Interviewer: The target is a TNase-like domain-containing protein from a Nitrospirota bacterium, possibly just one domain of it.

Its sequence: MTYAVILSAALVGLMSGCATASARVPVTPSTPPTFLGEVVGVHDGDSITVLARGIKEKIRLMGIDCPETDQPFGEAATLATTRLALHQTVTVTNMGRDRYHRLLGEIVLSDQRILNHELVREGACWWYHVYAPHNTTLQALETDARTLKRGLWADPAPTPPWEWRKQKK

The starting 72-residue minibinder: SFKEALKMRLLQFGWDFADDNQEIVEKFFKGELDEEGLRELVRMFLEYLKEKYPDDPEGQEAMKQLEEYLNQ

Predicted structure:
Amino acid sequence: MTYAVILSAALVGLMSGCATASARVPVTPSTPPTFLGEVVGVHDGDSITVLARGIKEKIRLMGIDCPETDQPFGEAATLATTRLALHQTVTVTNMGRDRYHRLLGEIVLSDQRILNHELVREGACWWYHVYAPHNTTLQALETDARTLKRGLWADPAPTPPWEWRKQKK
Amino acid sequence: SFKEALKMRLLQFGWDFADDNQEIVEKFFKGELDEEGLRELVRMFLEYLKEKYPDDPEGQEAMKQLEEYLNQ
């Protein structure tokens, strides 16, 4: 295991809230802020697995929310992510980790498109305004998808995934 | 800073909490909460953590951070 000794920017997985003799200490290897890998699994529209350096990283796509697998359009969202990303080499931008050890990330495809954006652009997934309220790009992409009635927006009253989850509680 | 730590704890533990409390969480991520609003969000999230993750070690650490903030 290789240790790095330096001062960091604040990614949750980089420095747990702390731990150094100065600004930094040697710690267990952390996930880089960006890395290259192959998409080897798609679990649902906003959840994938990337293999990088022999490590499988589970990734939750940041700033978007896709229909749940048991929700209308959930299978369509999964198929969209599969079509766009499965077996491609991608660049992952690491934005932190959730309690399930998933990386919160943005995925750059081999053709330079951003998977998170393309899913919203084609109406496969929603802009998740609660966690990404300043993401005007996602907002504009969702507005376009709504106007053009793409994907889930062909339904005049689709249920957002965050409301779907509340109904199942 | 505490606000950055709170953002990470909400991303870590707070997805269901955010679904149920969208307005105040969205205002927090927008930077639109004043100190009173931030304290209210922290009180709400602390109670959520106590209910949902009472025995989770990282949840307990999060609760301690939130309690320390509220005691200032």

Where does it bind?

Designer: Its first three helices cover a patch around the target's Tyr128, Val130, Tyr131 and Pro133, bordered by Arg60, Arg99 and a helix bearing Trp162 and Arg165. All structures and binding effects here are computed, not measured, and may be mistaken.

Interviewer: Is K30A likely to strengthen binding?

Designer: Yes, likely, and it becomes the current lead. In helix 3, alanine keeps lysine's packing on the target's Pro133 and backbone hydrogen bond to His134, losing only the His134 packing. The long side chain seems dispensable, and the binder's Val25 now reaches the target's Tyr131.

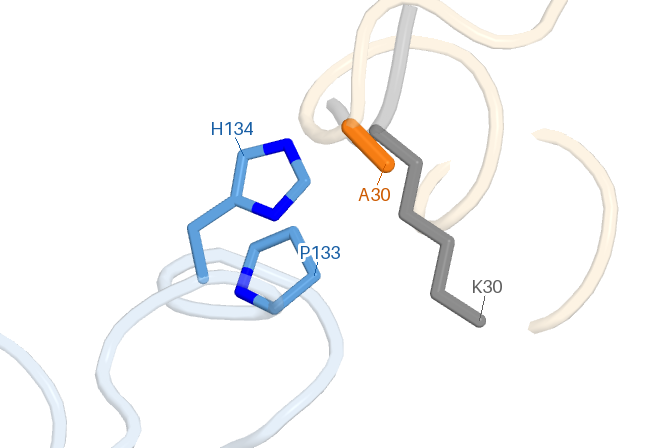
K30A beside Pro133 and His134, with the old side chain gray, the new orange and target residues blue. These views use one predicted model apiece and draw its polar contacts as dashes; some don't hold up in repeat predictions, and the text doesn't count them.

Interviewer: Does D19W reduce the binder's hold?

Designer: Yes, the predicted hold drops sharply. Asp19, in helix 2, hydrogen-bonds to the target's Tyr128 and forms a salt bridge with Arg165. Tryptophan trades these for broader packing and a hydrogen bond to Asp65, apparently poor compensation for a small, charged anchor.

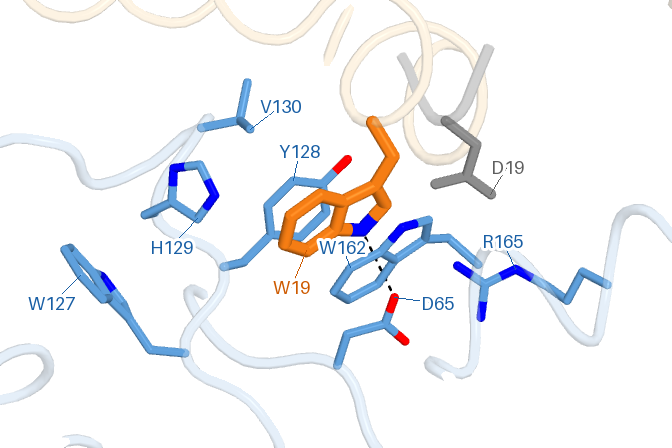
D19W with the target's Asp65, Tyr128, Trp162 and Arg165.

Interviewer: Does F13E/W15Y weaken or strengthen binding?

Designer: It strengthens predicted binding, and both mutations join the lead. In helix 1, Glu13 replaces phenylalanine's packing on the target's Arg99 with a salt bridge. In helix 2, Tyr15 keeps tryptophan's aromatic neighbors while adding hydrogen bonds to the target's Arg60 and Ile64 backbone. Either mutation could be responsible.

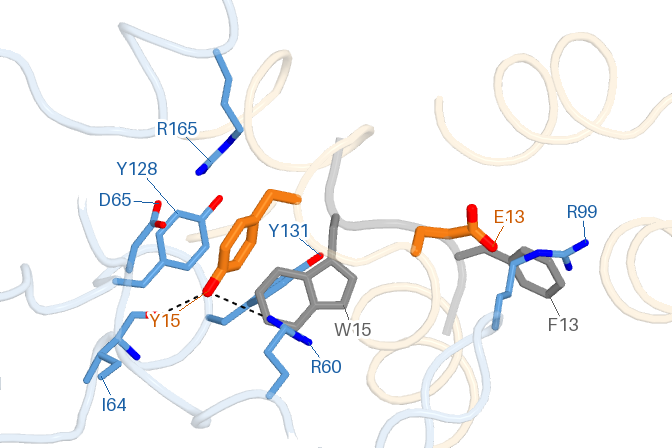
F13E/W15Y with the target's Arg60, Ile64, Arg99 and Tyr131.

Interviewer: Is the interaction likely to be reinforced by E4K?

Designer: No, likely undermined. Neither residue at this helix 1 position makes lasting target contact. The binder's Tyr15 loses its packing on the target's Tyr131, but the contacts don't explain why.

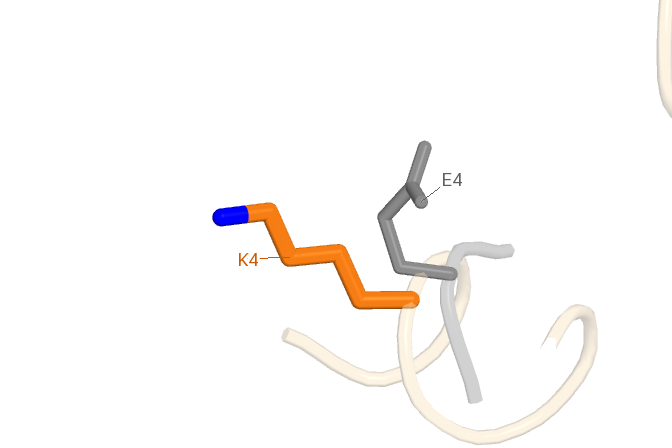
E4K, with no target residue close enough to draw.

Interviewer: With L10F/D19Y/A30R, would the complex be more or less stable?

Designer: Much less stable, by prediction, with no reliable binding arrangement. The lead's Leu10, in helix 1, and Ala30 make backbone hydrogen bonds to the target's Tyr131 and His134. Losing Asp19's charge again is a plausible cause, though all three side chains grow.

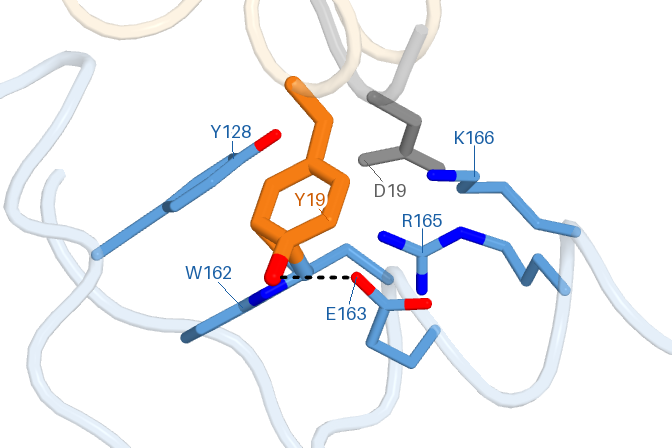
D19Y with the target's Tyr128, Trp162 and Arg165.

Interviewer: Tell me whether Q12R/E13D/A18S leaves binding better or worse than the current lead.

Designer: Far worse in the prediction, and the binder shifts. In helix 1, Arg12 gives up glutamine's backbone pairing with the target's Arg99 for Arg97, while Asp13 keeps the salt bridge. In helix 2, Ser18 hydrogen-bonds to the target's Tyr131 but loses alanine's Tyr128 packing. The binder's Tyr15 also loses its bond to Ile64, so the shift may be the real cost.

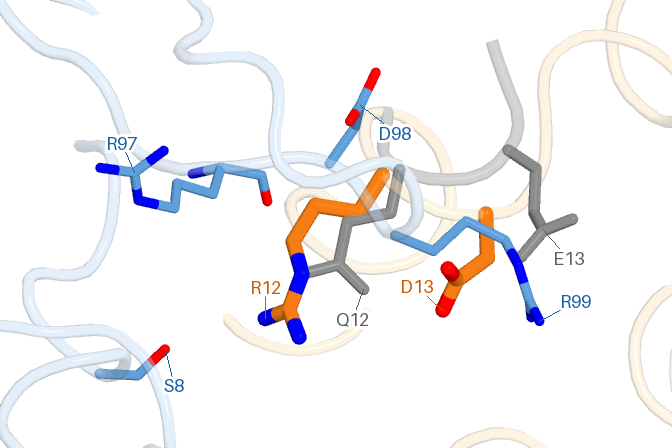
Q12R/E13D near the target's Arg97, Asp98 and Arg99, with the old binder laid onto the new pose.

Interviewer: Is E26N/F29V/D56L likely to strengthen binding?

Designer: No, it probably weakens it greatly, and the binder's placement becomes uncertain. In the lead's helix 3, Glu26 hydrogen-bonds to the target's His129 and Phe29 rests against Tyr131 and Pro133; shorter replacements may not reach. The loop residue Asp56 also surrenders its salt bridge to the target's Arg99.

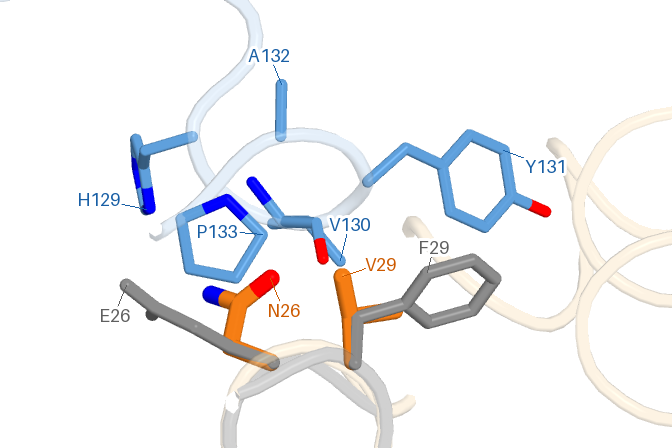
E26N/F29V laid onto the earlier pose, near the target's His129, Tyr131 and Pro133.

Interviewer: Does D56G reduce the hold?

Designer: No, the predicted hold is about the same, and the lead keeps Asp56. Glycine drops the salt bridge to the target's Arg99, perhaps cheaply because the binder's Glu13 already pairs with that arginine.

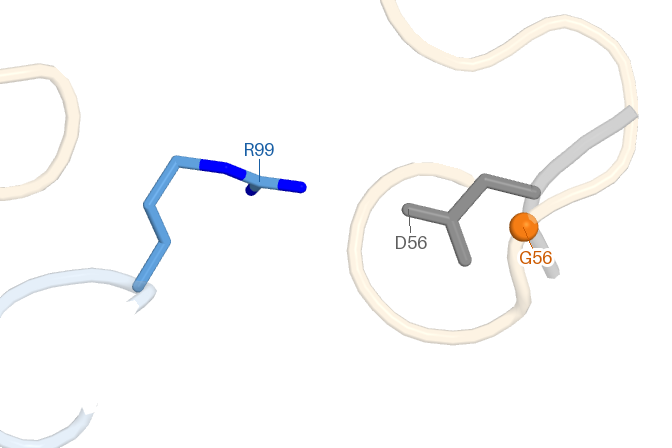
D56G beside the target's Arg99.

Interviewer: Does R9L/L11Y weaken or strengthen binding?

Designer: It greatly weakens predicted binding, and the binder moves. Both sit in helix 1. Position 9 has no persistent target contact either way, and Tyr11 meets the target's Met62 and Tyr131 as leucine does, so the contacts leave this unexplained.

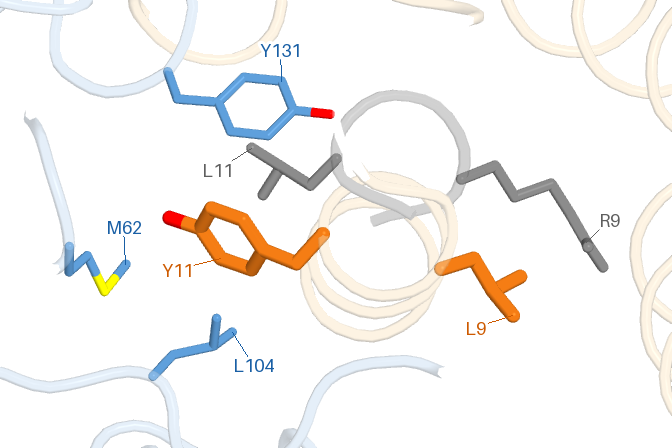
R9L/L11Y with the target's Met62, Leu104 and Tyr131.

Interviewer: Is the interaction likely to be reinforced by L11I/Y15W/D19E?

Designer: No, likely badly undermined. Ile11 keeps leucine's contacts, but Trp15 loses the hydrogen bonds to the target's Arg60 and Ile64. Glu19 still pairs with the target's Arg165 yet loses the Tyr128 hydrogen bond, suggesting that length matters alongside charge.

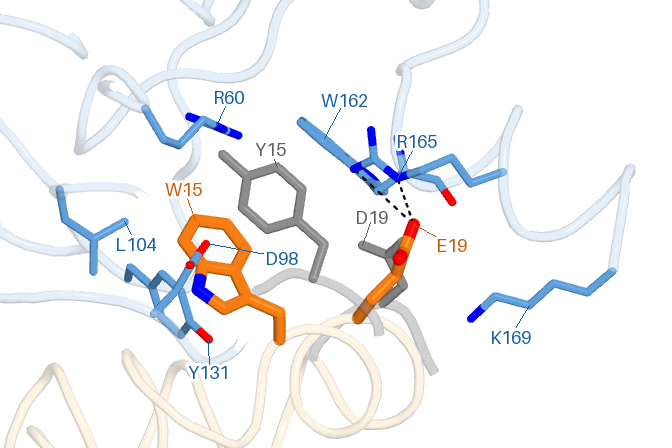
Y15W/D19E with the target's Arg60, Tyr131, Trp162 and Arg165.

Interviewer: Would L10I/E13Q make the complex more or less stable?

Designer: Much less stable, as modelled. Ile10 retains the backbone bond to the target's Tyr131, whereas neutral Gln13 only grazes Arg99. The lost salt bridge is the visible suspect, though branched isoleucine also suits helices less well than leucine.

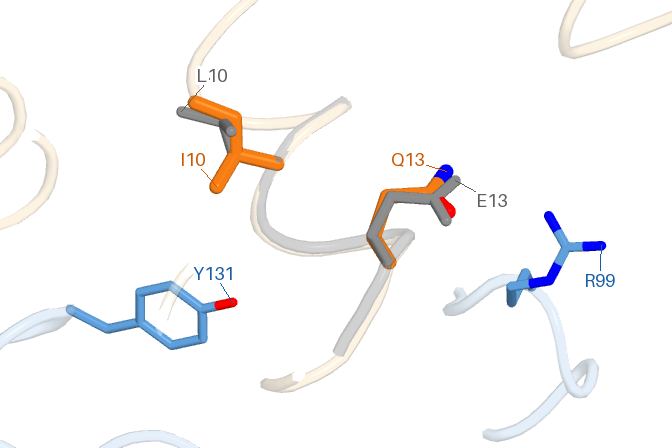
L10I/E13Q with the target's Arg99 and Tyr131.

Interviewer: Tell me whether D19V leaves binding better or worse.

Designer: Far worse, the prediction says, with no dependable pose. Valine is compact like aspartate, but its side chain can neither hydrogen-bond to the target's Tyr128 nor pair with Arg165. Small size alone appears insufficient.

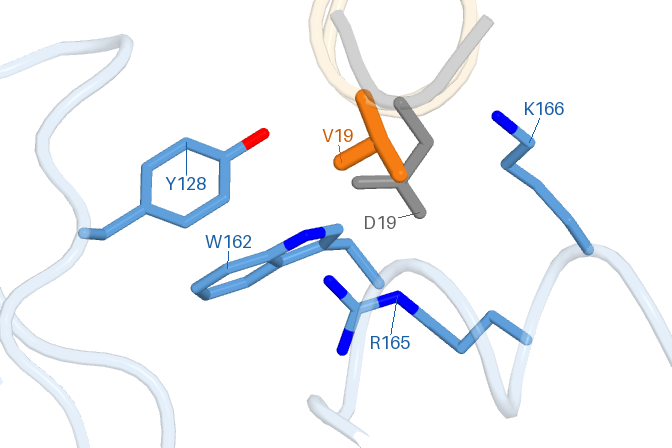
D19V laid onto the earlier pose, near the target's Tyr128, Trp162 and Arg165.

Interviewer: Is L11Y/G59A/Q65E likely to strengthen binding?

Designer: Yes, likely, and all three enter the lead. Tyr11 extends leucine's packing to the target's Leu104. In helix 5, position 59 still just brushes the target's Arg99 and position 65 makes no lasting contact, though alanine may steady the helix. Credit can't be separated, but tyrosine is evidently tolerated here, casting suspicion on R9L in the earlier pairing.

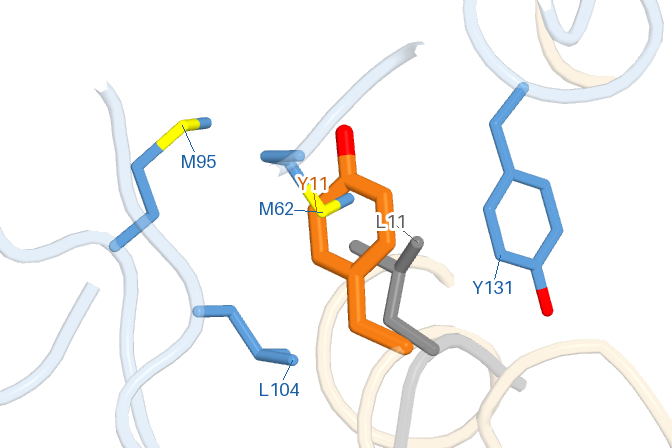
L11Y with the target's Met62, Leu104 and Tyr131.

Interviewer: Does Y11F/Y15F/E26R reduce the hold?

Designer: Yes, the predicted hold is much reduced. Phe11 keeps tyrosine's contacts, but Phe15, lacking the hydroxyl, loses the bond to the target's Ile64 backbone and the Tyr131 packing. Arg26 loses glutamate's His129 hydrogen bond and Pro133 contact. Either set of losses could matter.

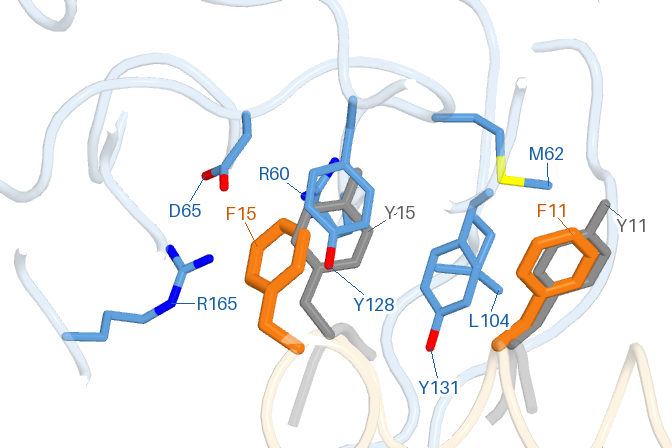
Y11F/Y15F with the target's Arg60, Met62, Tyr128 and Tyr131.

Interviewer: Does Y15W/Y53F weaken or strengthen binding?

Designer: It weakens predicted binding considerably. The loop residue Phe53 lies against the target's Arg99 as tyrosine does. Trp15 again loses the bond to the target's Ile64, and the binder's Ala18 and Val25 lose packing, hinting that the larger ring fits poorly.

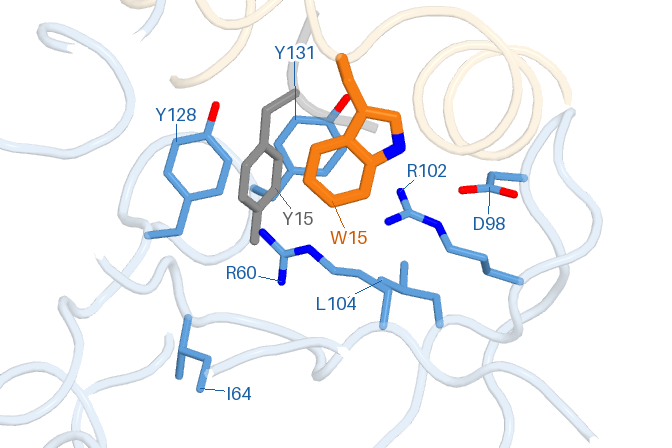
Y15W with the target's Arg60, Ile64, Tyr128 and Tyr131.

Interviewer: Is the interaction likely to be reinforced by E26Q?

Designer: No, likely undermined. Glutamine keeps the hydrogen bond to the target's His129 and the Val130 contact, but stops packing against His129 and Pro133. The shapes are so alike that glutamate's charge probably helps seat it.

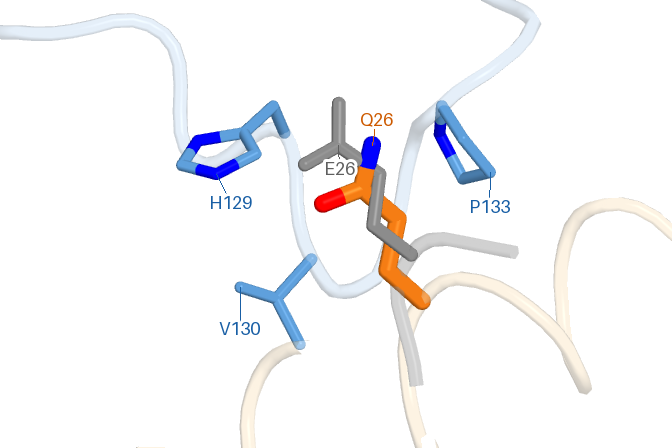
E26Q with the target's His129, Val130 and Pro133.

Interviewer: With D19L/A30F, would the complex be more or less stable?

Designer: Predicted to be much less stable, without a trustworthy pose. Leu19 can't reproduce aspartate's polar links to the target's Tyr128 and Arg165, which may be explanation enough. Phe30 adds bulk where alanine meets the target's Pro133, with unknown effect.

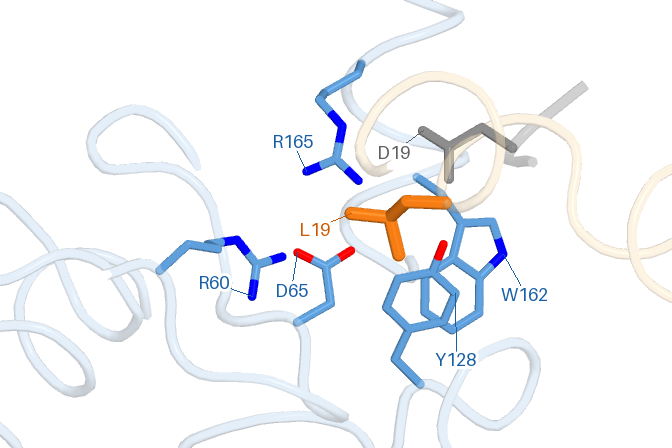
D19L with the target's Tyr128, Trp162 and Arg165.

Interviewer: Tell me whether E13Q/D20L/L49N leaves binding better or worse.

Designer: Far worse, as computed. Gln13 forfeits the salt bridge to the target's Arg99, and Leu20, in helix 2, swaps the one to Lys169 for packing on Lys166. In helix 4, Asn49 loses leucine's faint Arg99 contact. Removing acids opposite basic residues plausibly does the damage.

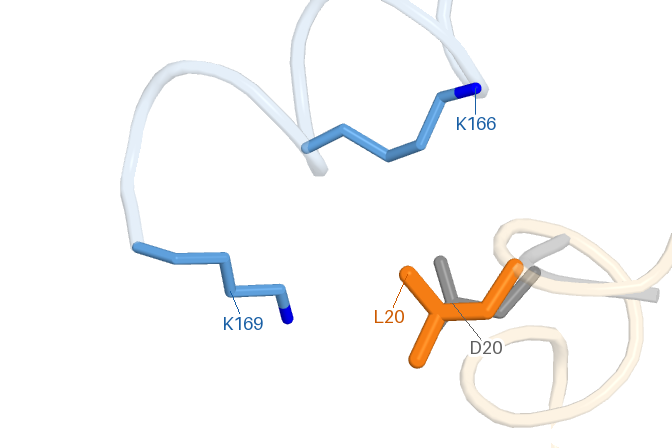
D20L with the target's Lys166 and Lys169.

Interviewer: Which design is best overall?

Designer: The one carrying L11Y/F13E/W15Y/K30A/G59A/Q65E. It is predicted to bind far better than the start, with a confidently modelled interface.

Its sequence: SFKEALKMRLYQEGYDFADDNQEIVEKFFAGELDEEGLRELVRMFLEYLKEKYPDDPEAQEAMKELEEYLNQ

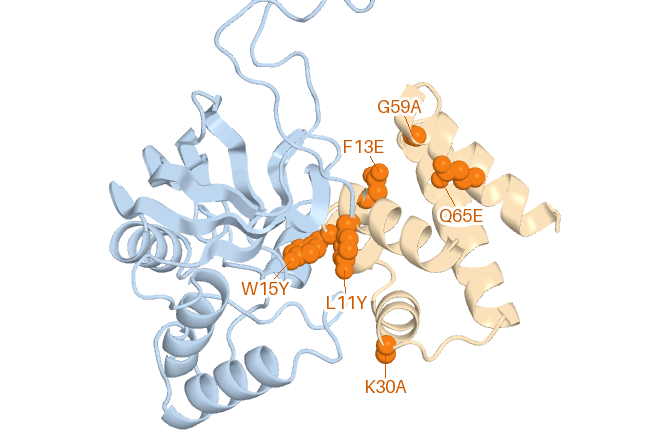
The final complex, with the target pale blue, the binder pale orange and changed side chains as orange spheres.

Interviewer: What does this target want from a binder?

Designer: The predictions favor nonpolar packing edged by well-placed acids. The binder's Tyr11, Ala18, Val25 and Phe29 surround the target's Tyr131, while Tyr15 adds a ring with a hydroxyl reaching the Ile64 backbone. Backbone hydrogen bonds from binder positions 10, 12, 14 and 30 complete the fit, and alanine suffices at 30.

Among the binder's acids, the clearest preference is Asp19, facing the target's Tyr128 and Arg165. Glu26 is favored beside His129 and, less certainly, Glu13 opposite Arg99 and Asp20 opposite Lys169; Asp56 looks optional.

The predictions argue against replacing Asp19, neutralizing Glu26 or putting lysine at 4. On evidence from combined mutations only, they also discourage tryptophan or phenylalanine at 15, glutamine at 13 and leucine at 9.